Student: The target is the LytTr DNA-binding region from Gemmatirosa kalamazoonensis: MYDPGTHFVMLHVEEIDWIEAAASYVRVHARDRVFVLRGTMSALEQRLDLRQFARIHRSTIVNVDRVREIRPERHGDYDIVLADGRTLRLGRAYRETLLGR

The starting binder is this nanobody: QVQLVESGGGSVQAGGSLRLSCAASGVISDIYLGGWFRQAPGKQREFVAAIRRRGGTTYYADSVKGRFTITRDNAKNTMYLQMDSLKPEDTAVYYCNALVRLSPGRFRIYWGQGTQVTVSS

Co-folded model of the target and the binder:
Amino acid sequence: MYDPGTHFVMLHVEEIDWIEAAASYVRVHARDRVFVLRGTMSALEQRLDLRQFARIHRSTIVNVDRVREIRPERHGDYDIVLADGRTLRLGRAYRETLLGR
Amino acid sequence: QVQLVESGGGSVQAGGSLRLSCAASGVISDIYLGGWFRQAPGKQREFVAAIRRRGGTTYYADSVKGRFTITRDNAKNTMYLQMDSLKPEDTAVYYCNALVRLSPGRFRIYWGQGTQVTVSS
Repeated sequence: MYDPGTHFVMLHVEEIDWIEAAASYVRVHARDRVFVLRGTMSALEQRLDLRQFARIHRSTIVNVDRVREIRPERHGDYDIVLADGRTLRLGRAYRETLLGR
Repeated sequence: QVQLVESGGGSVQAGGSLRLSCAASGVISDIYLGGWFRQAPGKQREFVAAIRRRGGTTYYADSVKGRFTITRDNAKNTMYLQMDSLKPEDTAVYYCNALVRLSPGRFRIYWGQGTQVTVSS
């Protein structure tokens, strides 16, 4: 089946900026491209290099090497700013992973 | 346990220079992102500069670009902020932060205590 946005692509891990959940699929953001893959965030997290990727929200995994700023917000919240300026929210349930305790 | 300690703050006349240091102590494998923020009295804390582990890529707020330089020394787990051509509006408490990897899969964000920089006209 051919679709303009669907084709077989070799994707290097270093090209990935961040990944988000989309129901039963995940959207892999690599530079200006978005790839839709069947799977769960939990399954994908188990296959990713933990030295380079971190789960920051129930629906978000980030490439730590693409982060440019860890921005404190009100009430102890944080935003994660990527090299291209995209701002992602650090989920409250994931703050212990990044803030300790 | 990991601590970030800033040093190098002080008073200087406008046009002068200061070099801030942010040293990380404790058990750490790598610093993935180091950064500086500042807060002047009555104002919100604002971003100043950051340096990434990979490639040493640096980022600067527009207000300091061309005057401030962030660097890091991985062997000493220390990052530096060279501040040149200082202006009275650079007066603030400067805070460093870091995204640190403690072990595979364990990242932490740490903040320093702050160091005062005062620039007199």

Where do they meet?

Tutor: The nanobody covers the target's L50–A54 and V64–I70, with CDR3 reaching target residues L98–G100. Numbering runs sequentially along each chain. Every structure and binding effect here is computed, not measured.

Student: Is L33F+A50P predicted to gain affinity?

Tutor: No, to lose it. Binder L33, in CDR1, lies against the target's V67–I70, while A50, in CDR2, grazes target R68. The candidate has no reliable pose, so contacts cannot separate the replacements' effects.

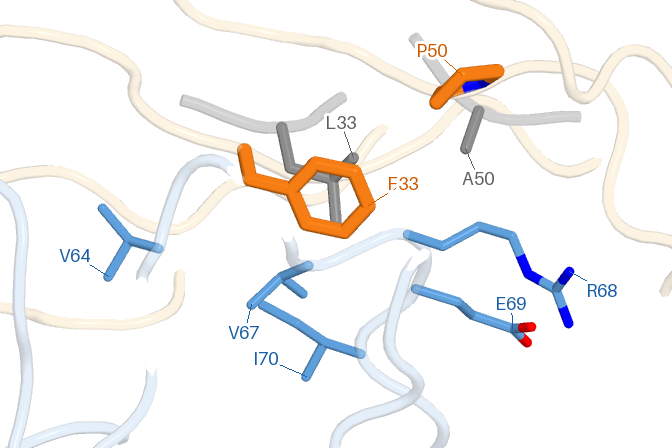
L33F+A50P near target V64 and V67–I70, with old side chains gray, new ones orange and target residues blue. These views use one predicted model apiece and draw its polar contacts as dashes; the text goes by what most predictions agree on, which may be fewer bonds.

Student: What happens to predicted binding with L33W+I109M?

Tutor: It drops sharply. Binder I109, in CDR3, normally nestles against target I70, L98 and L99. Again no trustworthy pose emerges. A large ring may crowd position 33, but neither ring is tested alone. The starting design remains the running best.

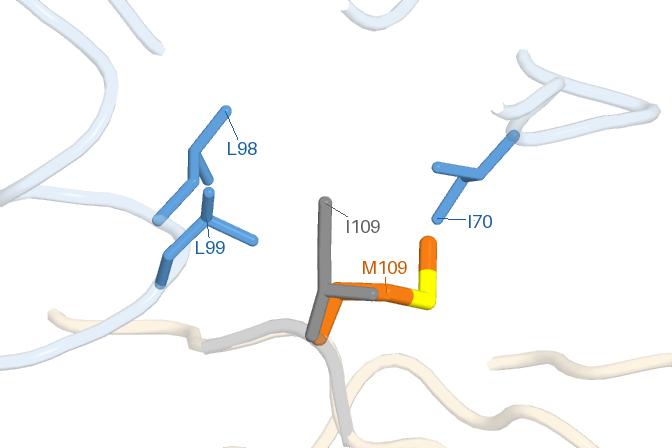
I109M near target I70, L98 and L99, with the variant overlaid on the earlier pose.

Student: Does R101Y do anything to predicted binding?

Tutor: Yes, it strengthens it, giving a new running best. Both side chains at this CDR3 position lean on target R51. Tyrosine probably keeps that contact without putting two positive charges together.

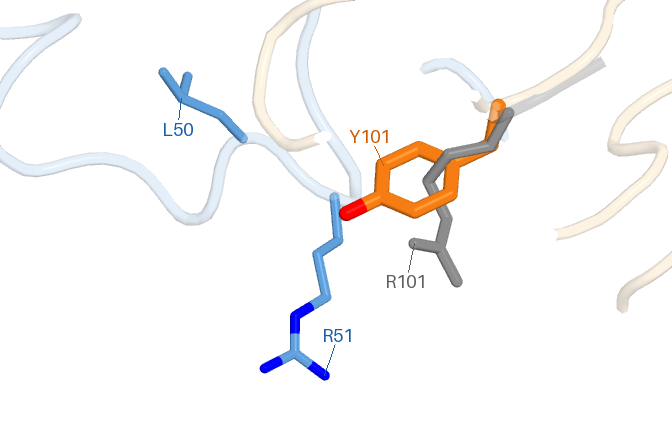
R101Y beside target L50 and R51.

Student: Briefly, R52V+I109Q and modelled binding?

Tutor: It improves, and both carry forward. In CDR2, valine gives up a hydrogen bond to target D65's backbone but removes a positive charge near target R66. Binder Q109 bonds backbone to backbone with target L99 instead of L98, and binder F107 gains contacts with target T97 and L98. Either replacement could be responsible.

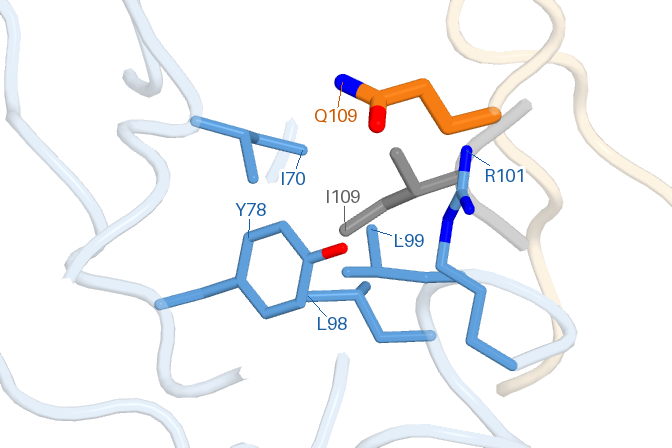
I109Q among target I70, Y78, L98, L99 and R101.

Student: Is L33R+Q109P predicted better, worse or tied?

Tutor: Far worse. Binder R33 hydrogen-bonds to the backbone of target V67 and R68, but proline, lacking an amide hydrogen, loses the bond to target L99. Binder R53's salt bridge to target D65 also disappears. The new bonds apparently cannot compensate.

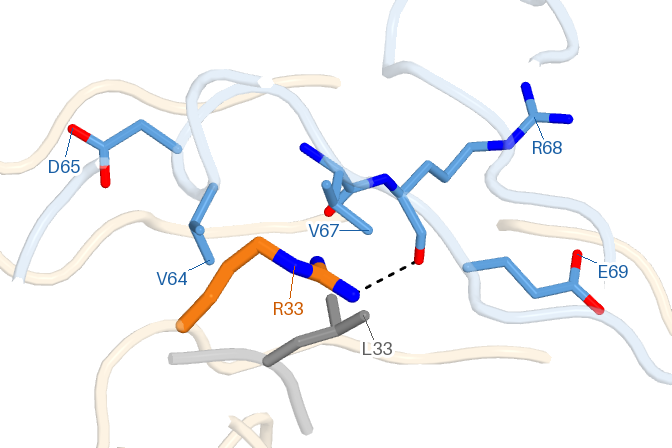
L33R near target V64, D65 and V67–E69.

Student: What is the expected consequence of Y32R+T57S?

Tutor: Enhanced binding, so this becomes the running best. In CDR1, R32 keeps tyrosine's hydrogen bond to target R51's backbone and forms a salt bridge with target D65, which binder R53 no longer makes. Binder position 57 has no lasting contact either way, so arginine is the likelier contributor, though not isolated.

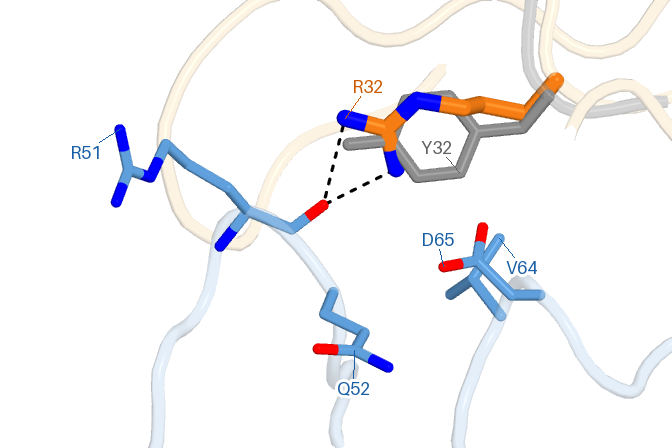
Y32R near target R51, Q52, V64 and D65.

Student: Does S103G raise predicted affinity?

Tutor: No, it reduces it. Serine and glycine at this CDR3 position both merely brush target L50, but binder Q109 loses its backbone bond to target L99. The local contacts do not explain why.

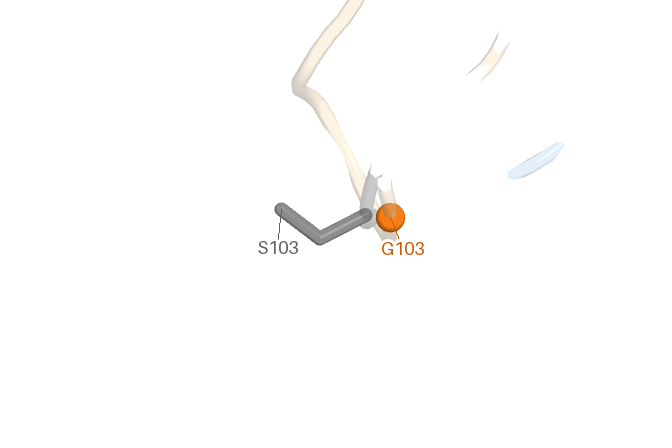
S103G, with no target residue close enough to draw.

Student: If I introduce Y59L, how does modelled binding change?

Tutor: It falls steeply. Binder Y59, in CDR2, spans target R68 and A83, whereas leucine reaches only A83. CDR3's backbone bonds to target T97 and L99 also vanish. The broad ring may steady the whole arrangement.

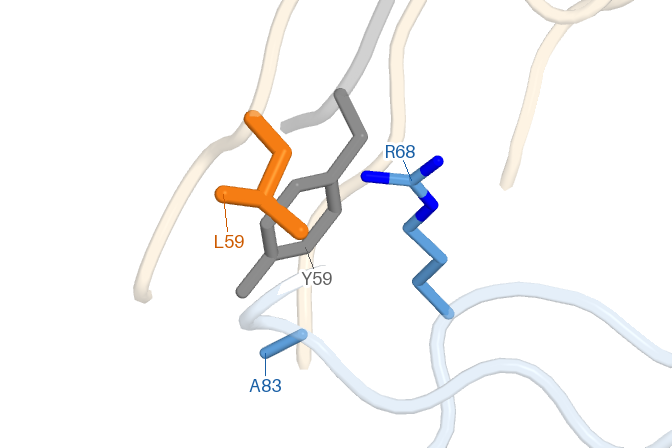
Y59L beside target R68 and A83.

Student: Does R53L+S103G affect predicted binding at all?

Tutor: Yes, it strengthens it, and both join the running best. Neither new residue holds a steady contact, but the pose shifts: binder R32 settles against target D65, and framework F37 and F47 meet target E69 and R68, respectively. Since S103G alone scores worse, CDR2's R53L or the combination probably matters.

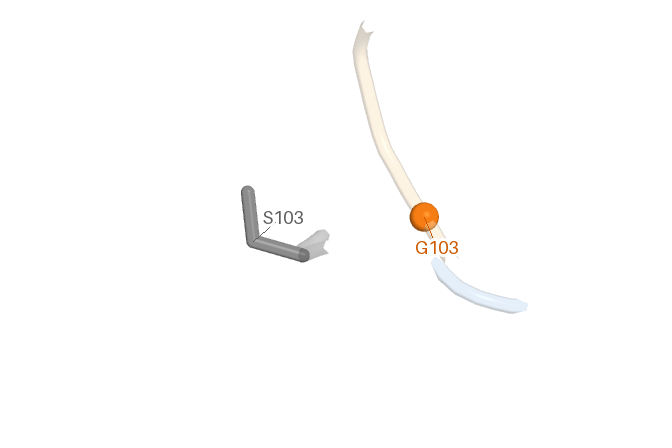
S103G in this candidate, with no target residue near enough to show.

Student: In short, R32H+Y59N and expected binding?

Tutor: It is greatly impaired. Binder H32 hydrogen-bonds to target D65 but loses the salt bridge and the bond to target R51. Binder N59 bonds to target A83's backbone but leaves D84, and the pose shifts. The hydrogen bonds seem poor substitutes for the charge and the ring, whose effects cannot be separated here.

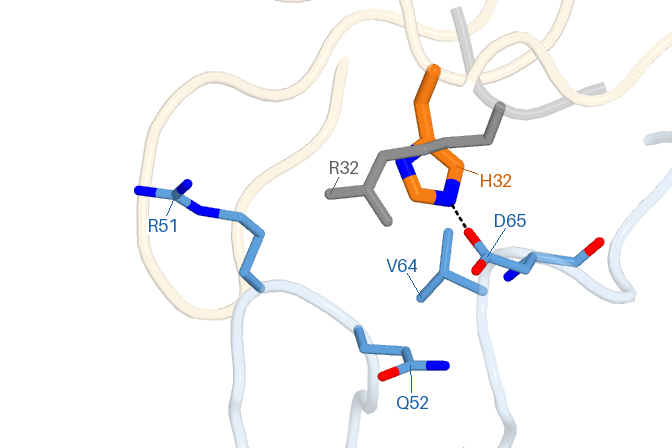
R32H near target R51, Q52, V64 and D65.

Student: How would you tag R32E: better, worse or tie?

Tutor: Much worse, by prediction. The nanobody adopts a different pose, with its E32 pairing with target R27 and touching V36. Target D65 presumably repels glutamate, which supports keeping a positive charge here.

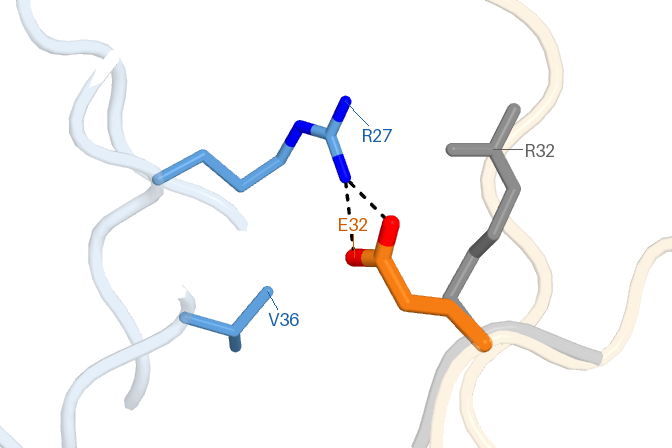
R32E near target R27 and V36, with the old binder overlaid on the new pose.

Student: Can you summarise the computed effect of Y101F+F107G?

Tutor: Reduced binding. Binder F101 reaches more hydrophobic surface but loses tyrosine's hydrogen bond to target L50's backbone. Binder G107 keeps the backbone bond to target L98 yet has no ring to cover target V64, V67, I70 and L98. Either loss could matter.

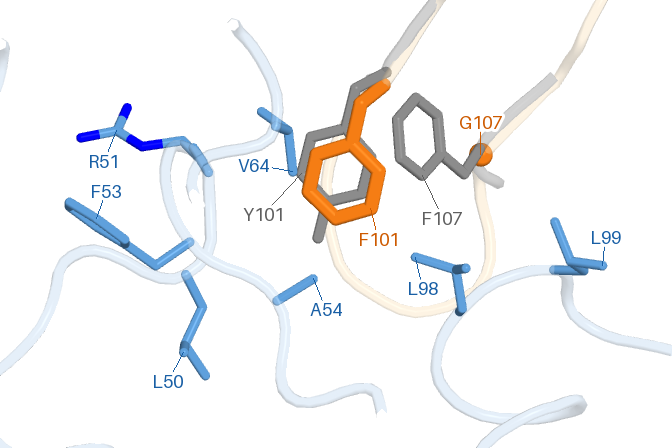
Y101F+F107G near target L50, R51, A54, V64 and L98.

Student: Is G105V+R106Q expected to improve affinity?

Tutor: No, to lower it. In CDR3, G105 makes backbone bonds with target T97, L98 and G100, and R106 with target L98. Valine simply rests on T97, and glutamine hardly reaches the target. This close approach may need glycine, though the pair leaves that uncertain.

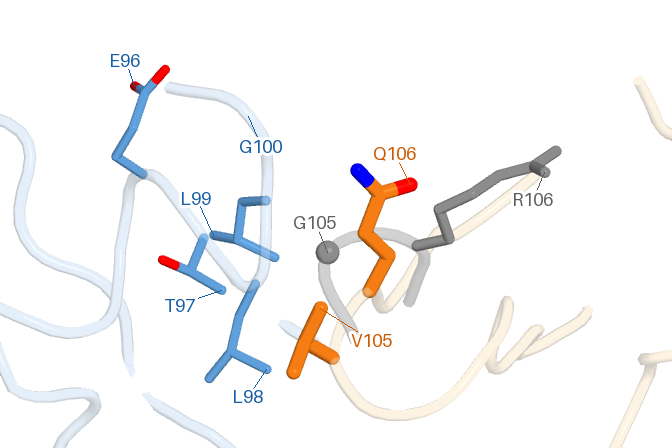
G105V+R106Q beside target E96–G100.

Student: Where does predicted binding go with L33R+Y101F?

Tutor: Far down. Binder R33 again bonds to the backbone of target V67 and R68, while binder F101 loses the bond to target L50 and the contact with V64. The pose shifts, and binder N97 releases target R68's backbone. Each replacement now appears in two losing pairs, but never alone.

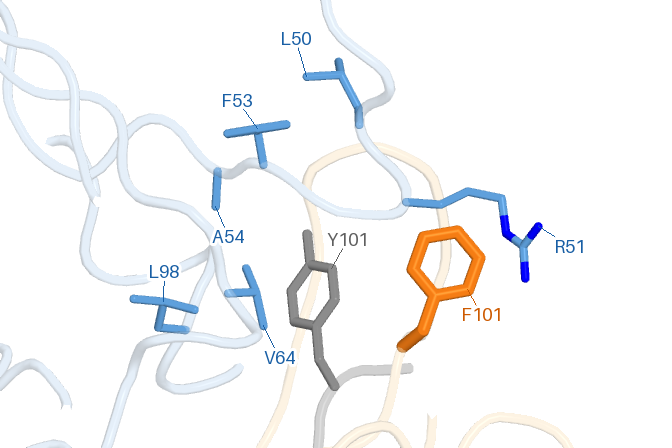
Y101F near target L50, R51, A54, V64 and L98.

Student: Does L33G+Q109E change modelled binding?

Tutor: Yes, it weakens it greatly. Binder G33 loses target R68. Binder E109 leaves target E69 and I70 for Y78, L99 and a salt bridge with R95, in a different pose. Repulsion from E69 or the missing leucine might drive the move.

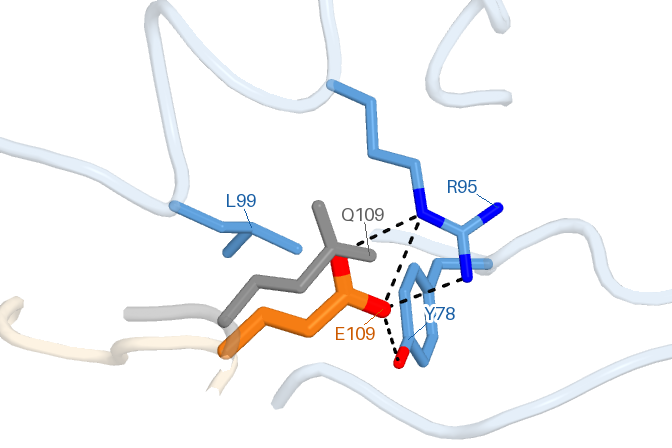
Q109E near target Y78, R95 and L99, with the old binder overlaid on the new pose.

Student: Briefly, V52N and predicted binding?

Tutor: It suffers badly. Binder V52 only skims target D65 and R66, while asparagine bonds to the backbone of D65 and V67. The pose shifts, costing binder R32 its packing on D65 and binder N97 its bond to target R68. The new bonds may pull the nanobody out of place. Asparagine is also uncharged, so merely avoiding arginine is not enough.

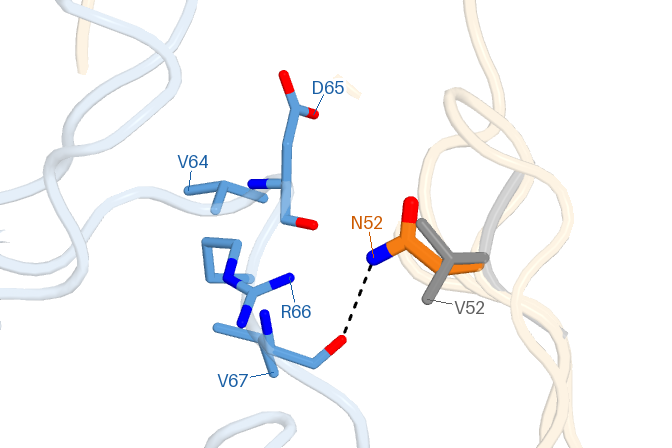
V52N near target V64–V67, with the old binder overlaid on the new pose.

Student: Better, worse or tie for L33V, as computed?

Tutor: Worse. Binder V33 touches target V67 instead of R68, and binder N97 and L99 also lose R68. Leucine's extra reach probably helps hold these contacts together.

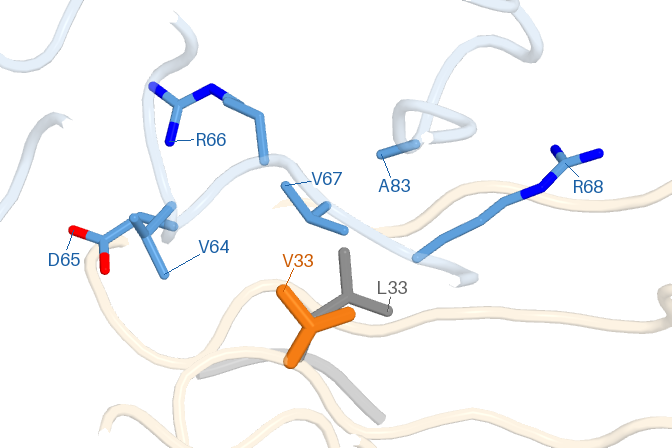
L33V near target V64–R68 and A83.

Student: Which design is best overall?

Tutor: The one carrying Y32R+R52V+R53L+T57S+R101Y+S103G+I109Q. It has a confidently modelled interface and is predicted to bind far better than the start: QVQLVESGGGSVQAGGSLRLSCAASGVISDIRLGGWFRQAPGKQREFVAAIVLRGGSTYYADSVKGRFTITRDNAKNTMYLQMDSLKPEDTAVYYCNALVYLGPGRFRQYWGQGTQVTVSS

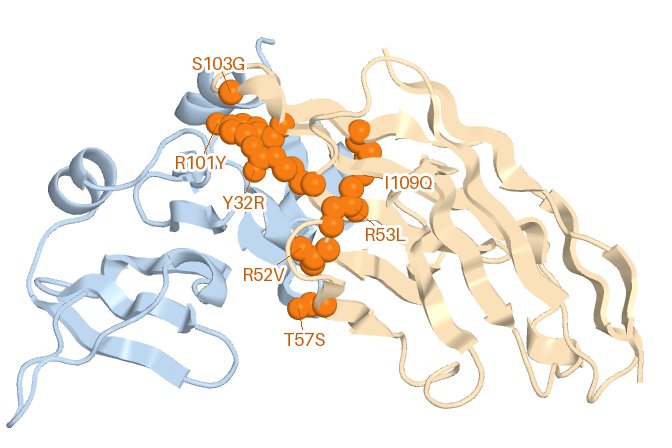
The final complex, with the target pale blue, the binder pale orange and the changed side chains as orange spheres.

Student: So what does this target want?

Tutor: The predictions favor arginine at binder position 32 for target D65, leucine at 33 against target R68, and tyrosine at 59 over target A83 and D84. They prefer valine to asparagine at binder 52, and tyrosine to arginine at 101, beside target R51.

With evidence only from paired replacements, they also favor binder F107 on the hydrophobic patch of target V64, V67, I70 and L98, binder G105 for backbone bonding near target T97–G100, and neutral Q109 beside target E69 and I70.

They argue against an acid at binder 32, shortening 33 or removing the ring at 59, and less certainly against rings or arginine at 33 and proline or glutamate at 109. A new hydrogen bond is no predicted gain if the surrounding contacts come apart.